# Nanobody design review: the small subunit of nitrite reductase

The target is the small subunit of nitrite reductase [NAD(P)H] from Gammaproteobacteria.

Target sequence: MSAAQNVMASEPQQVQWHYVCETNDLVTNSGVCALVDSQQVAIFSLKINGETQVFAISNYDPIGKANVLYRGLLGSIGGAPVVASPLYKEHYFLETGLCKEHDDVSVTAYAVKVEGEKVFVGV

Starting nanobody, numbered sequentially along the chain: EVKLVESGGGLVQPGGSLRLSCAASGSDLIILAMGWYRQTPGKQRDLVADITFRGYIYYGDSVKGRFTISRDNTKNTVYLQMNSLKPEDTAVYYCYGKIQYSPIYWGQGTQVTVSS

Co-folded model of the target and the binder:
Amino acid sequence: MSAAQNVMASEPQQVQWHYVCETNDLVTNSGVCALVDSQQVAIFSLKINGETQVFAISNYDPIGKANVLYRGLLGSIGGAPVVASPLYKEHYFLETGLCKEHDDVSVTAYAVKVEGEKVFVGV
Amino acid sequence: EVKLVESGGGLVQPGGSLRLSCAASGSDLIILAMGWYRQTPGKQRDLVADITFRGYIYYGDSVKGRFTISRDNTKNTVYLQMNSLKPEDTAVYYCYGKIQYSPIYWGQGTQVTVSS
Repeated sequence: MSAAQNVMASEPQQVQWHYVCETNDLVTNSGVCALVDSQQVAIFSLKINGETQVFAISNYDPIGKANVLYRGLLGSIGGAPVVASPLYKEHYFLETGLCKEHDDVSVTAYAVKVEGEKVFVGV
Repeated sequence: EVKLVESGGGLVQPGGSLRLSCAASGSDLIILAMGWYRQTPGKQRDLVADITFRGYIYYGDSVKGRFTISRDNTKNTVYLQMNSLKPEDTAVYYCYGKIQYSPIYWGQGTQVTVSS
């Protein structure tokens, strides 16, 4: 899908889009942390099948009880991108926020879009 | 509130097939993942299969090649085709869904029994 607005049509979730940074502020295969509407959001830029994809999840690790996920080690499980927490090494799926190791644990996965060179996060 | 409704379980002989379905209420929701766990008495839930909004699919090792998961995003419904069923597939199958900005939701469970 080339139009970000088609992916992130957010009714009935009522998200508000916040400009966060430029695409040049992101580092491929790495995470940055941004404060978006008083929430710490970990934003990851990955190159998947030759295309840059951007994901946004909560920076808070509910198992480690600290805001550290942006510093986690990126990888994949079953082809899906994940981040491993630097504290206890549990894996969170970047698309969904689900924890691989604990079926009752998840983090918020935020809507993200890139328009031109601008990165937006929905909160 | 979000509800997940499973259907399609039952009793089947070894080698047989069943198709499970799970529909999420609120068809205008963005569901980031849907799938199934299964549980036998005294054991932890095992992830059977799931499929994400972006199209990533996972199968547990014990079902890979026999089960197929698919999704109808317009109906917020996921389907699990279970072929070549074995007695060890006997379990309660729980649908789950992860909705954007929300916690994980679980269905009520549907019994699948494979016995001769």

All structures and changes in binding described here are computed, not measured.

## 1. I104L

The starting design is the first reference. Its CDR3 residue I104 rests against target L98 and S106. With leucine there, the candidate scores far below the reference.

L104 keeps L98 but loses S106, and the binder shifts. Despite new contacts elsewhere, binder Y101 loses target V15, Y110 and A111. Isoleucine's branching close to the backbone may help seat the loop.

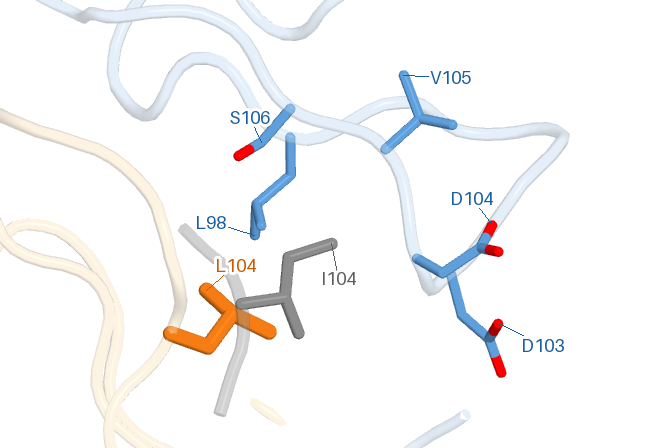
I104L near target L98 and S106, with the old side chain gray, the new one orange and target residues blue. Each close-up shows one of several predicted models, with close polar atoms joined by dashes; some don't hold up in repeat predictions, and the text doesn't count them.

## 2. T52R + K98D

In CDR2, T52 hydrogen-bonds to target E95 and packs against E95 and T96, while K98 in CDR3 lies against target L98 and S106. The pair of replacements is predicted to be strongly deleterious.

No reliable pose emerges. Arginine may crowd the threonine's site, or aspartate may be too short and wrongly charged to replace lysine; the effects cannot be separated.

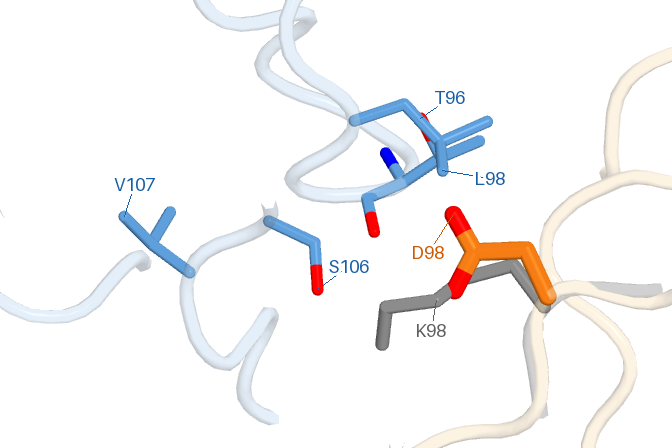
K98D, overlaid on the reference pose, near target T96, L98, S106 and V107.

## 3. D28I

Binder D28, in CDR1, touches target P12. The isoleucine candidate is predicted to bind far worse.

Its position on the target becomes uncertain, a large effect that this modest contact does not explain.

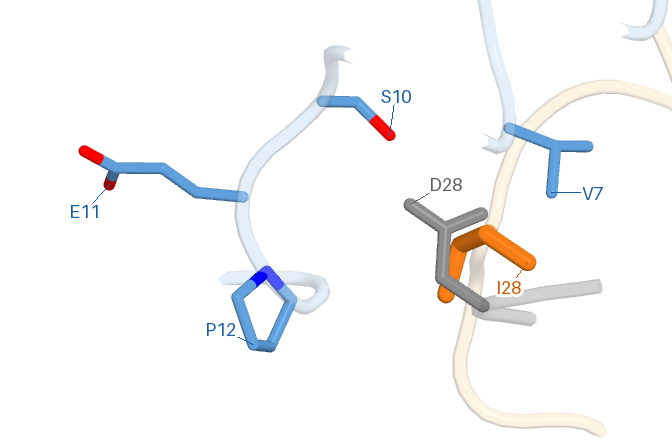
D28I beside target S10, E11 and P12.

## 4. Y101F

Y101 in CDR3 packs against target Q13, V15, T108, Y110 and G122, and hydrogen-bonds to the backbone of A111 and G122. Removing its hydroxyl is predicted to be beneficial, and this candidate becomes the reference.

F101 only grazes target T108. Meanwhile, binder A33 meets target T96, and binder K98 and Q100 bond to the backbone of target V107 and A109, respectively. These same gains accompanied I104L, so they alone do not explain the improvement.

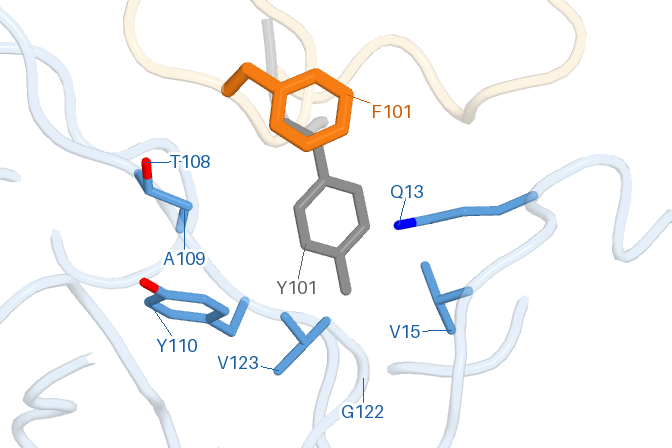
Y101F among target V15, T108, Y110 and G122.

## 5. D28S + Q100H

Binder D28 now has no stable contact, while Q100 in CDR3 hydrogen-bonds to the backbone of target A109 and G122. This candidate scores below the reference.

S28 also stays clear of the target. H100 bonds to A109 and packs against A111, but lacks the G122 bond. That loss may matter, though the serine could contribute too.

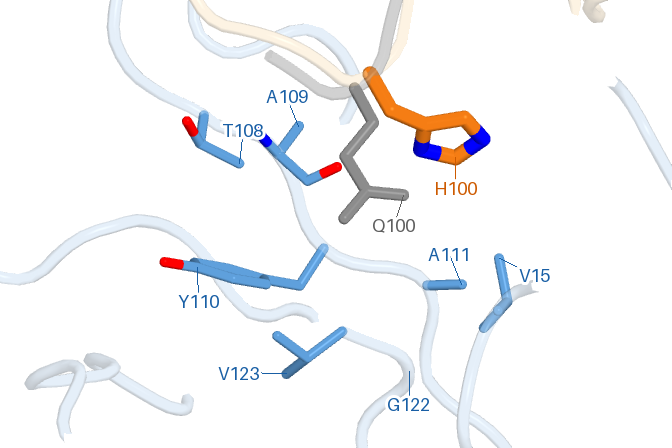
Q100H near target A109, A111 and G122.

## 6. F53H + I99T

F53 in CDR2 bonds through its backbone to target E95, and I99 in CDR3 brushes target T96. Together the replacements are predicted to be neutral, so neither is kept.

H53 retains the E95 bond, packs against target M8 and A9, and bonds to the M8 backbone. T99 remains marginal. Binder R54 gains a bond to the target V54 backbone, while binder S102 loses target V107, so gains and losses may cancel.

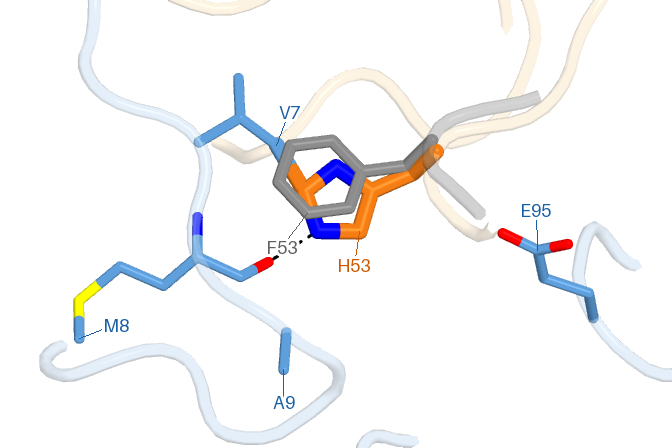
F53H beside target M8, A9 and E95.

## 7. D28P

Binder D28, without a lasting contact in the reference, becomes proline. The candidate scores about level with the reference, which stays.

P28 just reaches target Q14, and binder Q100 adds contacts with target A109 and A111. Aspartate is evidently dispensable here, so lost charge is an unconvincing explanation for the D28I result.

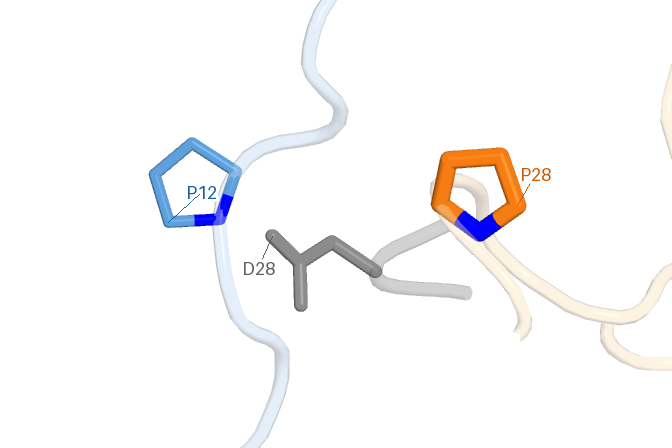
D28P near target P12.

## 8. L29Y + F53Y

L29 in CDR1 lightly touches target P12 and Q14, and binder F53 makes its backbone bond to target E95. With tyrosine at both positions, the candidate is predicted to bind better and becomes the reference.

Y29 packs against Q14 and V15 and hydrogen-bonds to the Q14 backbone, while Y53 preserves the E95 bond. A larger ring with a polar tip plausibly suits position 29, but neither replacement is tested alone.

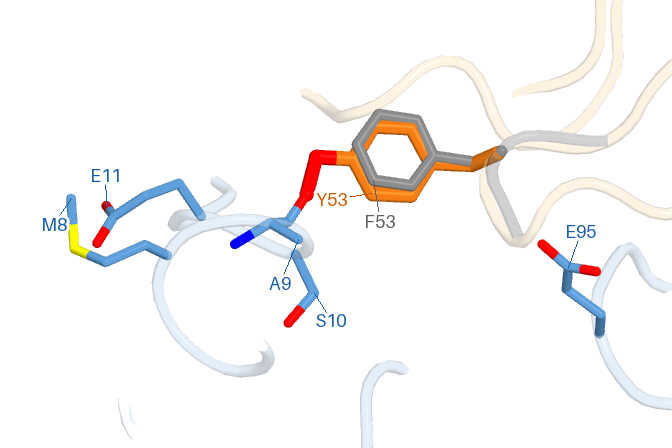
F53Y near target M8, A9 and E95.

## 9. Y58F

Y58 in CDR2 makes only glancing contact with target K100. Phenylalanine is predicted to be neutral and is not carried forward.

F58 settles against target G78, A80 and F93, a reasonable setting for a nonpolar ring. Binder Y53 gains target M8, but binder Y96 loses target L98, perhaps offsetting the new packing.

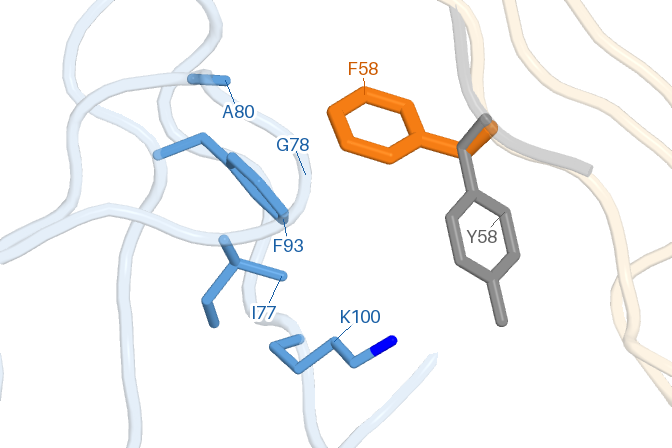
Y58F among target G78, A80, F93 and K100.

## 10. Y29R + I99Y

Binder Y29 lies against target Q14 and V15 and bonds to the Q14 backbone; binder I99 has no persistent contact. The candidate is predicted to bind worse.

Neither new side chain engages the target steadily. Although binder F101 gains packing with target T108, binder D28 and I30 lose target Q14 and Q13, respectively. A loosened CDR1 is a likely cause, though Y99 cannot be excluded.

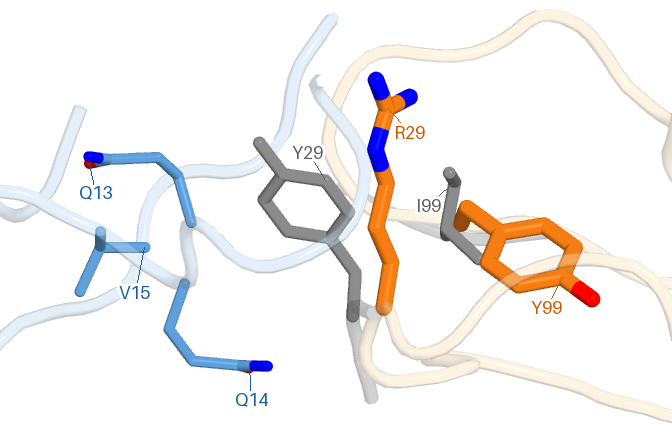
Y29R + I99Y, shown with target Q13, Q14 and V15.

## 11. Q100L + P103G

In CDR3, Q100 shares a backbone-to-backbone hydrogen bond with target A109, and P103 skims target S106. This combination scores far below the reference.

The complex cannot be modelled with confidence. Leucine could in principle keep a backbone bond, but it removes a polar side chain, while glycine makes the loop more flexible. This candidate alone cannot distinguish the two.

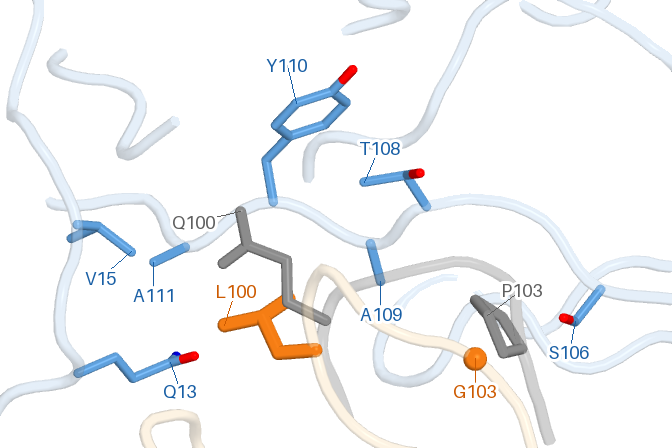
Q100L + P103G, overlaid on the reference pose, near target S106, T108 and A109.

## 12. F101Y + P103G

Binder F101 and P103 make only faint contact with target T108 and S106, respectively. Restoring tyrosine and introducing glycine scores above the reference, and both are carried forward.

The pose shifts. Y101 packs against target V15, T108, Y110 and G122 and again bonds to the A111 and G122 backbone. G103 has no steady contact, binder S102 releases target S106 and V107, and binder Q100 trades its backbone pairing with target A109 for a different bond to that backbone.

Since phenylalanine was favored earlier, tyrosine's value seems to depend on context, perhaps on the freedom glycine provides. Glycine's acceptance here also points toward Q100L as the problem in candidate 11.

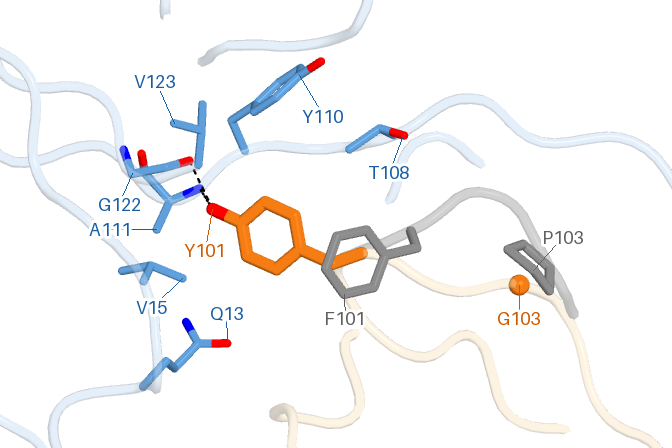
F101Y + P103G with target V15, T108, Y110, A111 and G122.

## 13. T52H + Q100L

Binder T52 sits against target E95 and T96, bonding to E95, while binder Q100 bonds to target Q13 and the A109 backbone. Binding is predicted to be much worse with these replacements.

No dependable pose is found. Histidine may be too bulky, and leucine's side chain cannot form hydrogen bonds; either could be responsible.

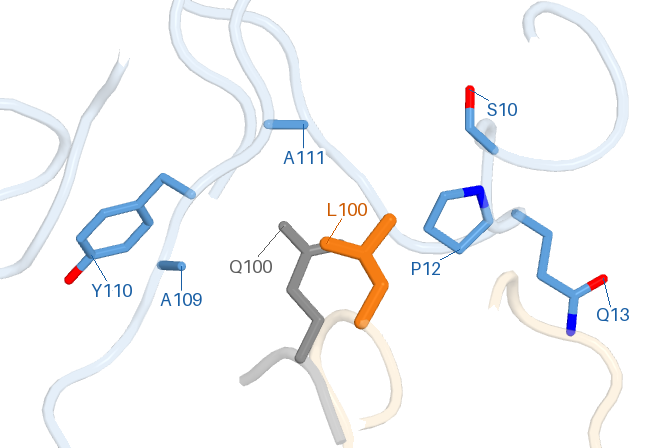
Q100L near target Q13, A109 and A111.

## 14. Y56F + Y101G

Y56 in CDR2 covers target G79, A80 and P81. Binder Y101 packs against target V15, T108, Y110 and G122, with bonds to the A111 and G122 backbone. The candidate falls far below the reference in score.

Its binding mode is unresolved. Losing the whole ring at 101 seems more disruptive than losing a hydroxyl at 56, but neither change is isolated.

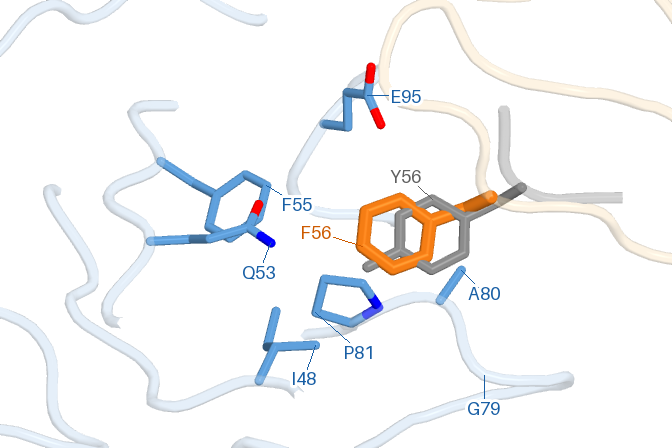
Y56F beside target G79, A80 and P81.

## 15. I30L

I30 in CDR1 packs against target Q13 and bonds to it through the backbone. Leucine leaves predicted binding essentially unchanged, and the reference stands.

L30 contacts target E11 instead, and binder Y53 reaches target N6. The target's N-terminal stretch may accommodate several comparable arrangements.

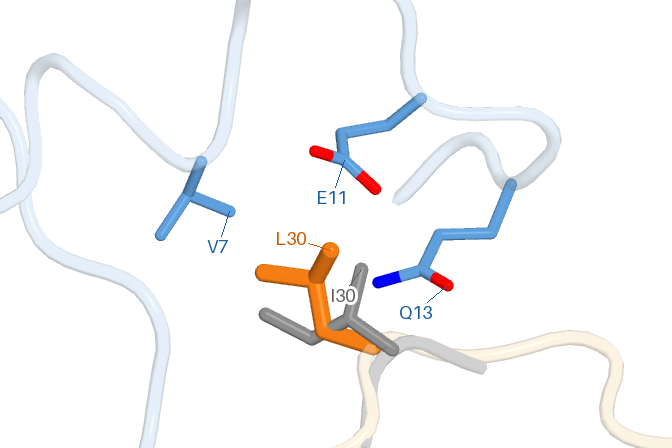
I30L near target V7, E11 and Q13.

## 16. Q100T + I104T

Binder Q100 bonds to target Q13 and the A109 backbone, and binder I104 packs against target L98, D104 and S106. Threonine at both positions is predicted to be highly deleterious.

The candidate has no trustworthy pose. Threonine may be too short to replace glutamine and too small and polar to replace isoleucine; their shares are unknown.

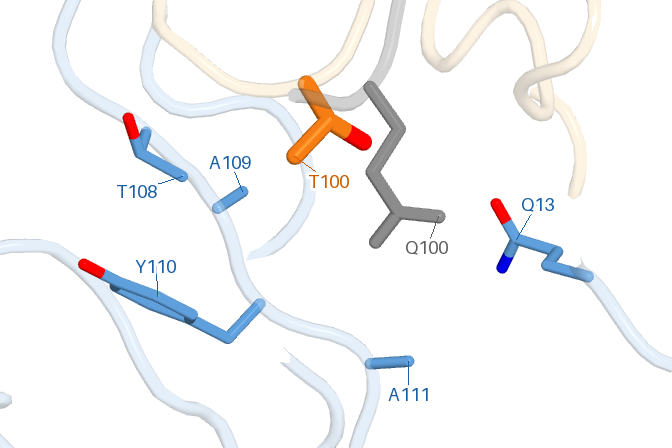
Q100T, overlaid on the reference pose, near target Q13, T108 and A109.

## The final design and what the predictions favor

Candidate 12 is the best overall, scoring far above the start with a confidently modelled interface. Its net replacements are L29Y + F53Y + P103G.

Final sequence: EVKLVESGGGLVQPGGSLRLSCAASGSDYIILAMGWYRQTPGKQRDLVADITYRGYIYYGDSVKGRFTISRDNTKNTVYLQMNSLKPEDTAVYYCYGKIQYSGIYWGQGTQVTVSS

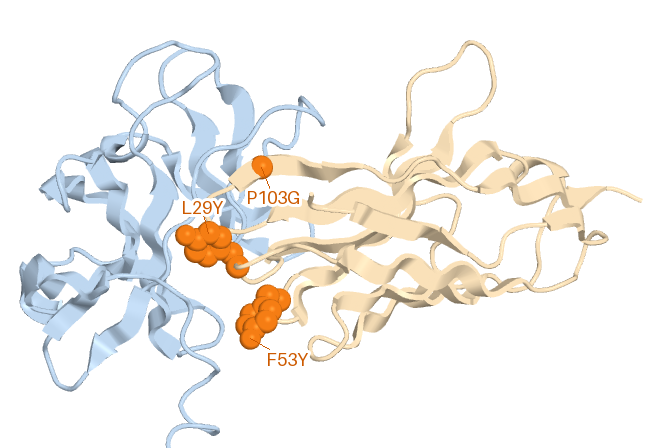
The final complex, with the target pale blue, the binder pale orange and side chains that differ from the start as orange spheres.

In CDR3, the predictions favor isoleucine at 104 against target L98 and S106, beside binder Y96 and K98. They favor glutamine at 100, reaching target Q13 and A109, although every alternative was paired with another replacement. Position 101 appears to need an aromatic ring near target T108: phenylalanine scores better in the starting loop, while the best design combines tyrosine with G103.

In CDR2, the models hold target E95 with a small polar T52 and the backbone of binder Y53 and R54, while the ring of Y56 covers target G79 to P81. Framework Y37 and W106 pack against target D103, which forms a salt bridge with binder R45; these framework positions are untested.

In CDR1, the better-scoring designs carry Y29, though it is not among the final model's main contacts. Binder positions 30, 53 and 58 tolerate the similarly sized replacements tried.

The predictions argue most directly against I104L and D28I. With less certainty, because these changes came in pairs, they also discourage bulk at 52, arginine at 29, aspartate at 98, replacing Q100, glycine at 101 and threonine at 104.